User: What surface does this nanobody cover on its target, a RelE/ParE family toxin from a Segatella type II toxin-antitoxin system?

Target: MEVVWSDLALTQLDEVMDYVEEHFGLLTSQKVLHNILEKTDELAQYSTHGIYDARYTSWVSGQDMVIRHLLLAPNRVYYLIDGEQIVIMGIVHVKRSPQAVTSMIKRFLEEYDKNR

Starting nanobody: QLQLQESGPGLVKPSETLSLTCTVSGGSVSSGGYFDGWIRQPPGKGLEWIGDIFDGLYAGYNPSLENRVTISVDTSKNQFSLKLSSVTAADTAVYYCARDEIDERTEEMTTVRGQGTLVTVSS

This is the structural model for those sequences.
Amino acid sequence: MEVVWSDLALTQLDEVMDYVEEHFGLLTSQKVLHNILEKTDELAQYSTHGIYDARYTSWVSGQDMVIRHLLLAPNRVYYLIDGEQIVIMGIVHVKRSPQAVTSMIKRFLEEYDKNR
Amino acid sequence: QLQLQESGPGLVKPSETLSLTCTVSGGSVSSGGYFDGWIRQPPGKGLEWIGDIFDGLYAGYNPSLENRVTISVDTSKNQFSLKLSSVTAADTAVYYCARDEIDERTEEMTTVRGQGTLVTVSS
Repeated sequence: MEVVWSDLALTQLDEVMDYVEEHFGLLTSQKVLHNILEKTDELAQYSTHGIYDARYTSWVSGQDMVIRHLLLAPNRVYYLIDGEQIVIMGIVHVKRSPQAVTSMIKRFLEEYDKNR
Repeated sequence: QLQLQESGPGLVKPSETLSLTCTVSGGSVSSGGYFDGWIRQPPGKGLEWIGDIFDGLYAGYNPSLENRVTISVDTSKNQFSLKLSSVTAADTAVYYCARDEIDERTEEMTTVRGQGTLVTVSS
């Protein structure tokens, strides 16, 4: 399977890294980055390792499309499984509002379905 | 038994920095696996998450607060603190410190919260 990152997920990753570097220094920022990249890369072999998102999966257009997330505290990393492709959809703090996460997922799916 | 107590000024002038401290007893701010942070409730509104520090790695914050928030830890005093800069009347609220633990399998949060302290932003 192949792991790819959405533009939003890359932007959110940069925001997390910039925040951590500013407040906790470069070494800590690099450790956080390496952990996120390592865990998301492992999805290529272990695509079902994340927690199944039944509500968000109910919104997908493809029968075999599934949404899951990794809990990499303090963040959740949401991803879409679509055939042999894994798309990292976004990275959000576990305490972000359900409405914010819902809006992110809906916006991603709308754009993804246009280009599928 | 874990207890959290907020302290700080109850009145802050507009454009100044709101500063609160949470004193932890029956536990340690150095313990791993916890979110230590702040929530608030503006009058007549729901609870709003401000931000936290997790496991000593880094703080997360509510994006709506636009980097006005700093959360820090003083391990020698067993305290963690909130600073909210450039306050306005909209920042008037009851402020609570809180410690959360998330179960990695179920994602259930268990919360211990302080009593809360009212902070009024007024000239």

Reply: It covers a helical patch around target Y19, V20 and F24, strand residues H69, L71, R76 and H93, and loops bearing P74 and K95. Numbering is sequential along each chain, not by an antibody scheme. All structures and binding effects here are computed from a model's assessment of the interface, not measured.

User: What does the nanobody mutant D52→Q + Y61→W do?

Reply: D52 forms a salt bridge with target K95, and Y61 rests against target Y19. Predicted binding is far weaker, with no reliable placement of the nanobody. Losing the charge pair may matter, though the mutations cannot be separated.

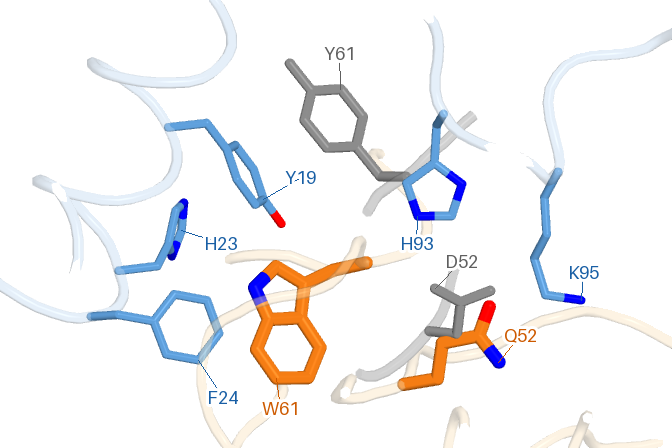
D52→Q + Y61→W near target Y19 and K95, with old side chains gray, new ones orange and target residues blue. Each close-up shows one of several predicted models, with close polar atoms joined by dashes; the description keeps to bonds found in a majority of the models.

User: And E107→Y?

Reply: In CDR3, E107 contacts target I51 and L71, hydrogen-bonds to H69 and pairs with R76. The mutant has much weaker predicted binding and no dependable pose. Tyrosine probably fits poorly, and cannot balance the arginine's charge.

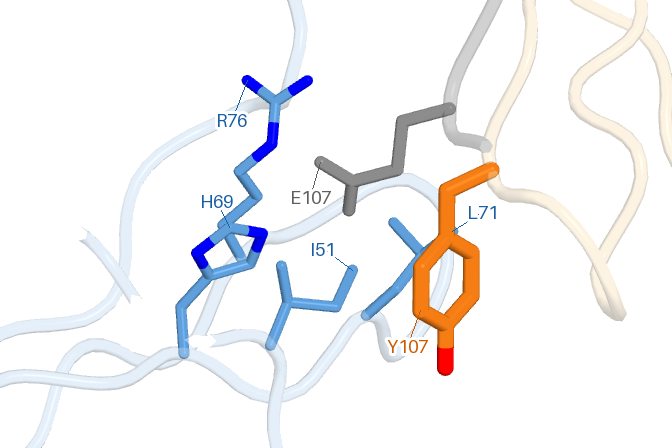
E107→Y beside target I51, H69, L71 and R76.

User: What about Y58→H?

Reply: Y58, in CDR2, lies against target V20, F24, V32 and P74 and hydrogen-bonds to N75. Predicted binding weakens, and the pose is uncertain. Histidine may be too small and polar for this greasy patch.

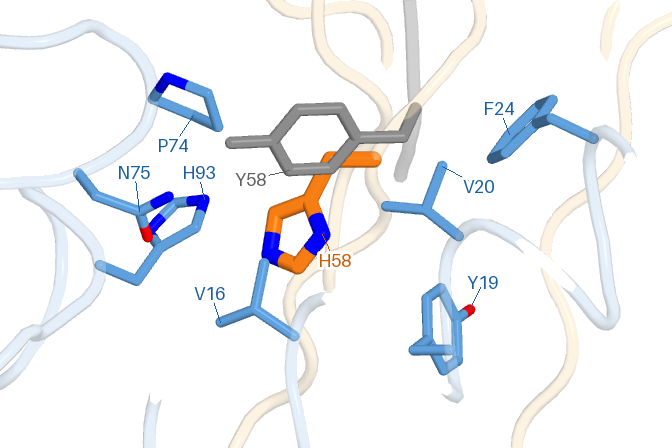
Y58→H near target V20, F24, P74 and N75.

User: How does Y61→M + E107→M fare?

Reply: Y61 touches target Y19, while E107 bonds with target H69 and R76. Binding is predicted to be far weaker, without a settled pose. Removing the acid is again a plausible cause, though Y61→M may contribute.

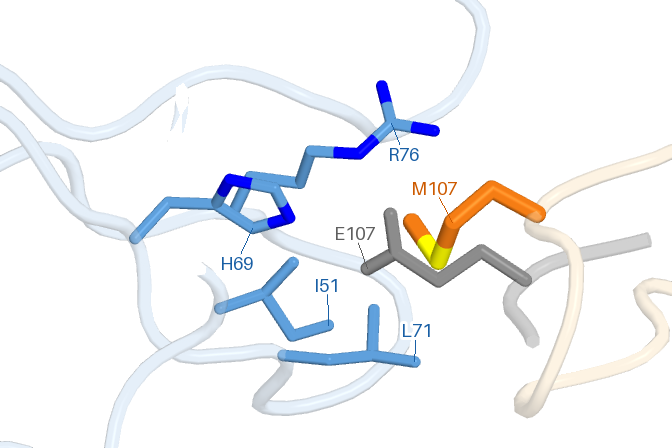
E107→M beside target H69 and R76.

User: F54→R + R105→W?

Reply: F54 covers target A73 and P74; R105 only grazes target I51. Predicted binding is much weaker, leaving the new contacts unresolved. Arginine may suit that nonpolar loop poorly, or tryptophan may be too bulky.

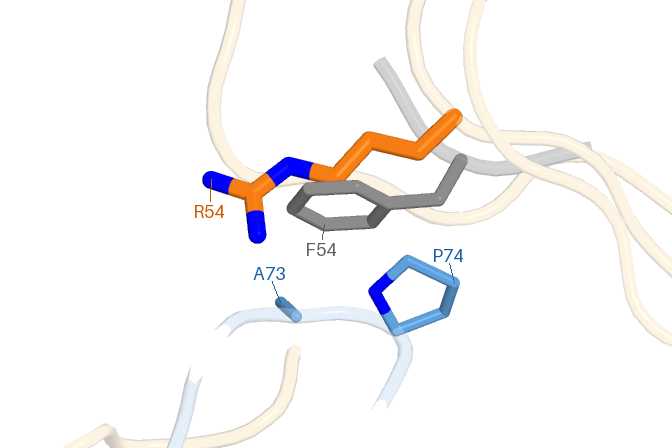
F54→R next to target A73 and P74.

User: What happens with I102→Y?

Reply: I102 sits against target L71. Tyrosine makes predicted binding far weaker. No trustworthy pose emerges, but the larger ring may crowd this spot.

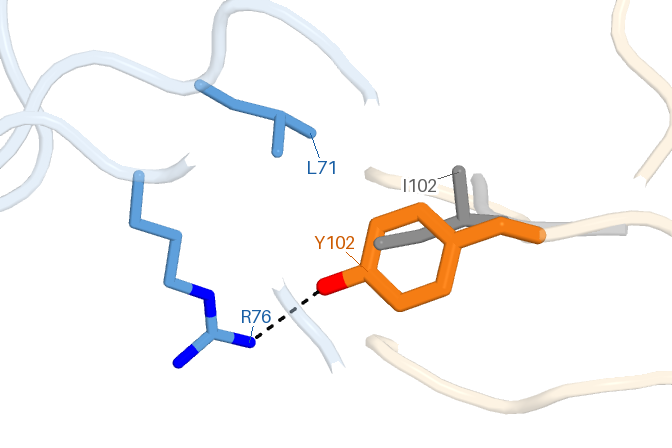
I102→Y near target L71 and R76.

User: And F35→L + D100→W?

Reply: F35, in CDR1, contacts target P74, V94 and K95, and D100 pairs with that lysine. The result is much weaker predicted binding and no clear placement. Losing either the ring or the acid could explain it.

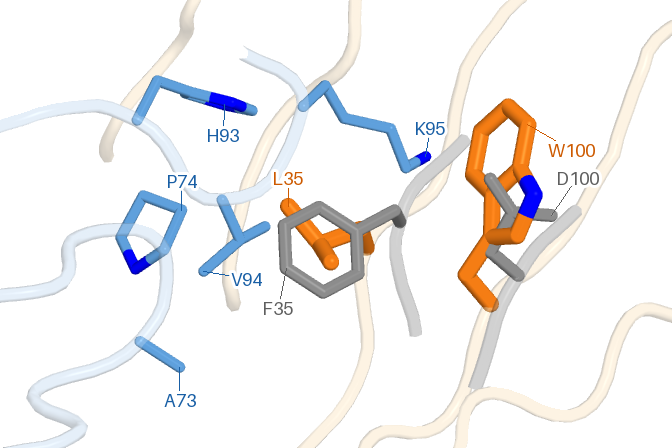
F35→L + D100→W around target P74, V94 and K95.

User: What does E104→L do?

Reply: E104 just brushes target L71. Predicted binding is weaker, with an uncertain pose, which so marginal a contact does not explain. The starting nanobody remains the best design so far.

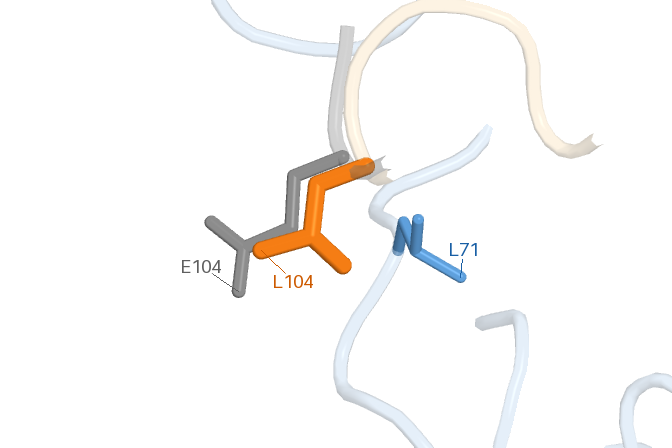
E104→L beside target L71.

User: How about G56→L + Y58→F?

Reply: G56 has no consistent contact; Y58 occupies the target's V20 patch and bonds to N75. Predicted binding is stronger, and both mutations carry forward. F58 meets target V16, V20, V32 and P74, while target F24 gains packing from nanobody L57 and a light touch from L56. Better nonpolar packing probably outweighs the lost hydrogen bond, though neither mutation can take sole credit.

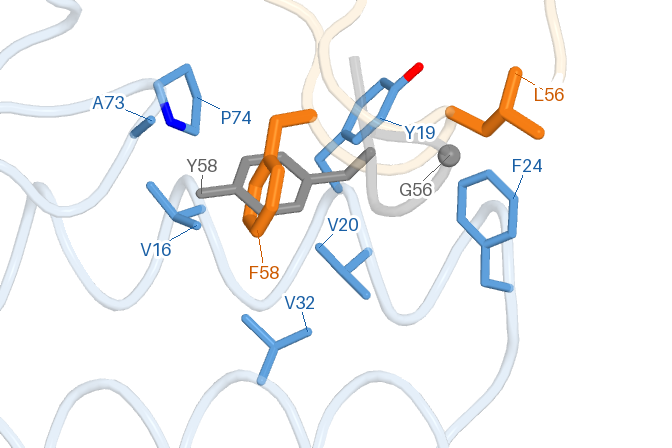
G56→L + Y58→F among target V16, V20, F24, V32 and P74.

User: What does adding G60→Y do?

Reply: G60 scarcely reaches target H93. Predicted binding strengthens, making this the best design so far. Y60 lies against target H93, K95 and R96, likely filling vacant space. Target Y19 trades packing with nanobody A59 for packing with F58 and hydrogen bonds to the L57 and A59 backbones. Nanobody W49 and D52 lose their interactions with target H93.

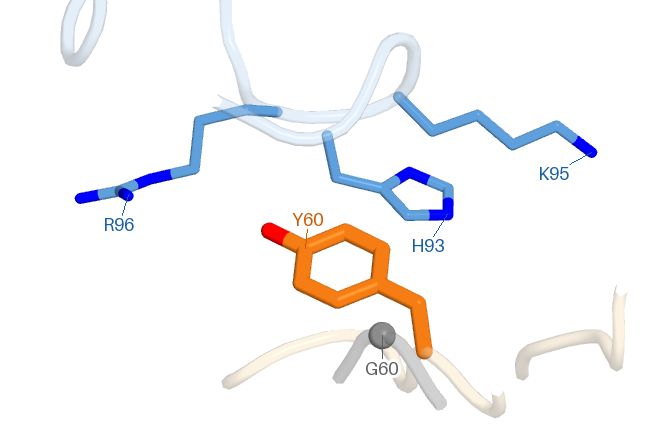
G60→Y beside target H93, K95 and R96.

User: And F54→Y + L57→I on top of that?

Reply: F54 covers target A73 and P74; L57 touches target F24 and bonds through its backbone to Y19. This mutant has stronger predicted binding and becomes the best design so far. Those contacts persist, and I57 also reaches target V20. Its branching may fit better, although Y54 could contribute too.

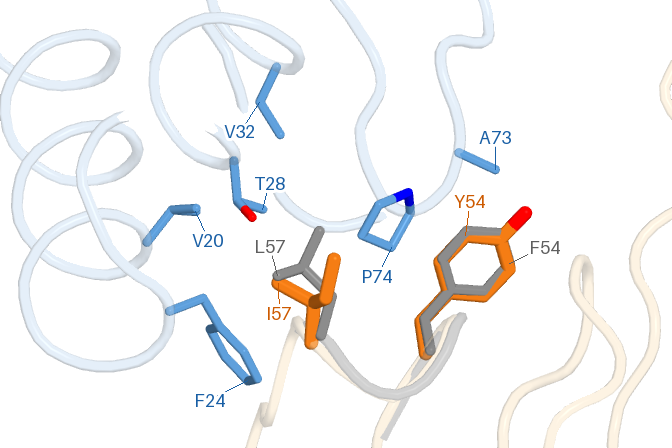
F54→Y + L57→I near target V20, F24, A73 and P74.

User: What about I57→T + E104→D?

Reply: I57 engages target Y19, V20 and F24, while E104 skims target L71. Predicted binding is weaker. T57 exchanges its partners for target T28, F58 picks up target V16, and D104 stays peripheral. Lost hydrophobic packing at 57 is the likelier cause.

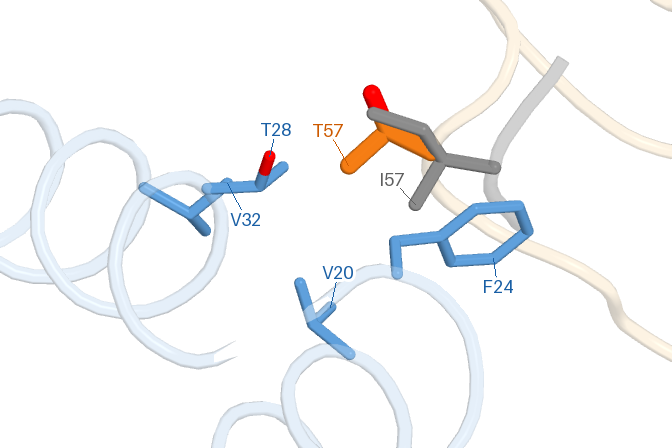
I57→T near target V20, F24 and T28.

User: F35→V + R105→V?

Reply: F35 now contacts target P74, H93, V94 and K95; R105 lightly touches target I51. Binding is predicted to be far weaker, with no reliable pose. Valine probably cannot span the ring's footprint, though its effect is not isolated.

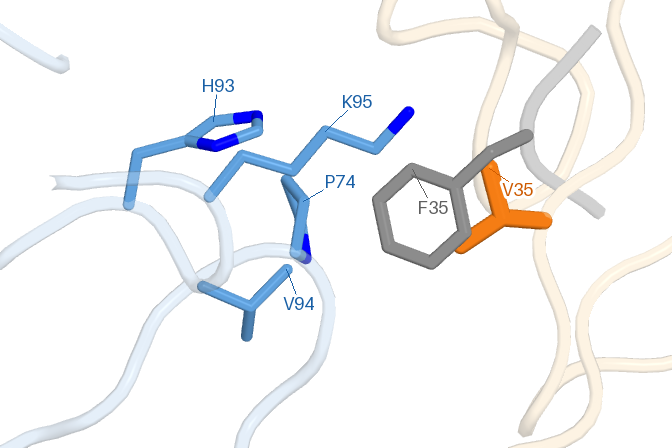
F35→V beside target P74, H93, V94 and K95.

User: How does Y60→D + D100→E fare?

Reply: Y60 lies along target H93, K95 and R96, and D100 pairs with that lysine. Predicted binding is much weaker. Yet E100 keeps the salt bridge, and D60 bonds to target H93 and pairs with R96. The new polar contacts may not repay the lost aromatic packing, including that of nanobody F35 on target H93.

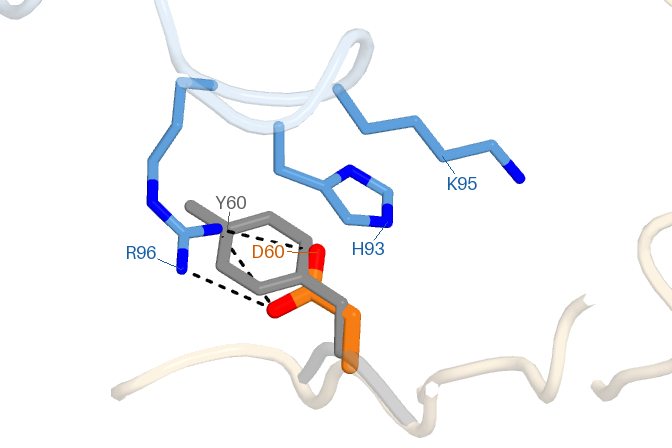
Y60→D beside target H93, K95 and R96.

User: And F35→M + Y54→L?

Reply: Both rings touch target P74, with F35 also against the target's H93 to K95 stretch and Y54 against its A73. Far weaker predicted binding follows, with no clear placement. Flat rings may cover these loops better than flexible chains do.

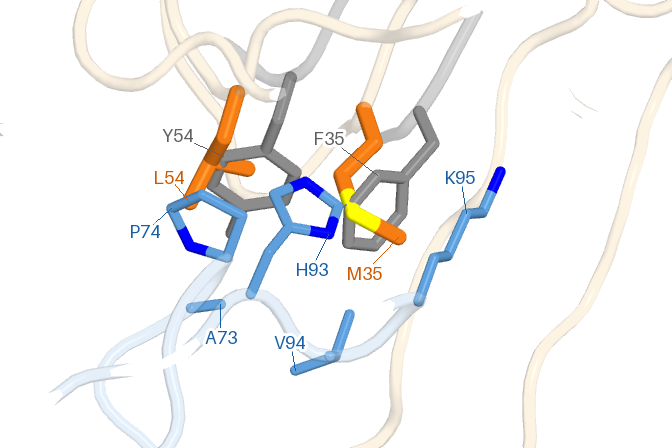
F35→M + Y54→L around target A73, P74 and K95.

User: What does E107→D + M109→I do?

Reply: E107 engages target I51, H69, L71 and R76; M109 grazes target V94 and K95. Predicted binding weakens. D107 keeps the hydrogen bond and salt bridge but loses target L71, I109 makes no consistent contact, and D52 loses its packing against target K95. Keeping the charge may explain why the drop is milder than with tyrosine or methionine at 107.

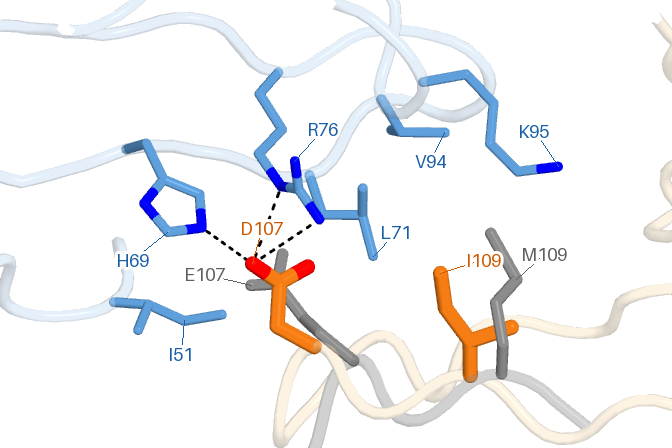
E107→D + M109→I near target H69, L71, R76 and V94.

User: What about D52→E + F58→G?

Reply: D52 pairs with target K95, and F58 nestles against target V20, V32 and P74. Predicted binding is far weaker, and the pose is unresolved. Glycine probably leaves the hydrophobic patch uncovered, and the longer acid may also fit poorly.

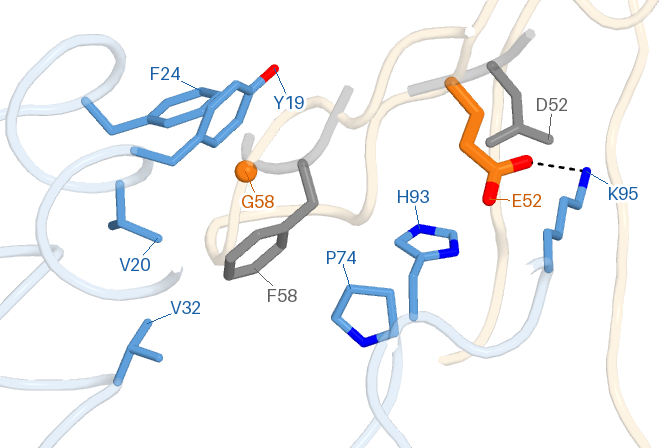
D52→E + F58→G near target V20, V32, P74 and K95.

User: Which design ranks best overall?

Reply: The one carrying F54→Y + G56→L + L57→I + Y58→F + G60→Y: QLQLQESGPGLVKPSETLSLTCTVSGGSVSSGGYFDGWIRQPPGKGLEWIGDIYDLIFAYYNPSLENRVTISVDTSKNQFSLKLSSVTAADTAVYYCARDEIDERTEEMTTVRGQGTLVTVSS

Its modelled interface is confident, and its predicted binding is far stronger than the starting nanobody's.

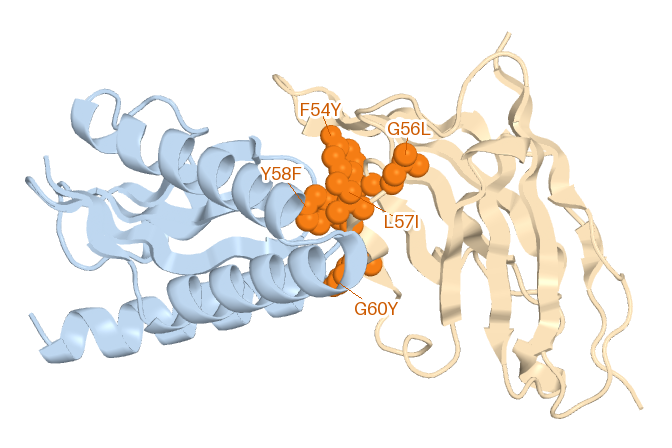
The final complex, with the target pale blue, the nanobody pale orange and side chains that differ from the start as orange spheres.

User: What does this target want from a binder?

Reply: The predictions favor hydrophobic side chains at nanobody 57 and 58, here isoleucine and phenylalanine, over target V20, F24 and V32, with backbone hydrogen bonds to target Y19. They favor aromatic rings at nanobody 35, 54 and 60, covering the target around P74 and from H93 to R96.

Acids meet the target's positive charges: nanobody D52 and D100 pair with target K95, and E107 with target R76. Glutamate's length also lets it join nanobody I102 against target L71.

The predictions disfavor removing those acids, replacing the rings with nonaromatic side chains, putting tyrosine at 102, or placing small polar residues at 57, 58 or 60. Much of this rests on paired mutations; among these positions, the evidence is most direct at 58, 60, 102 and 107.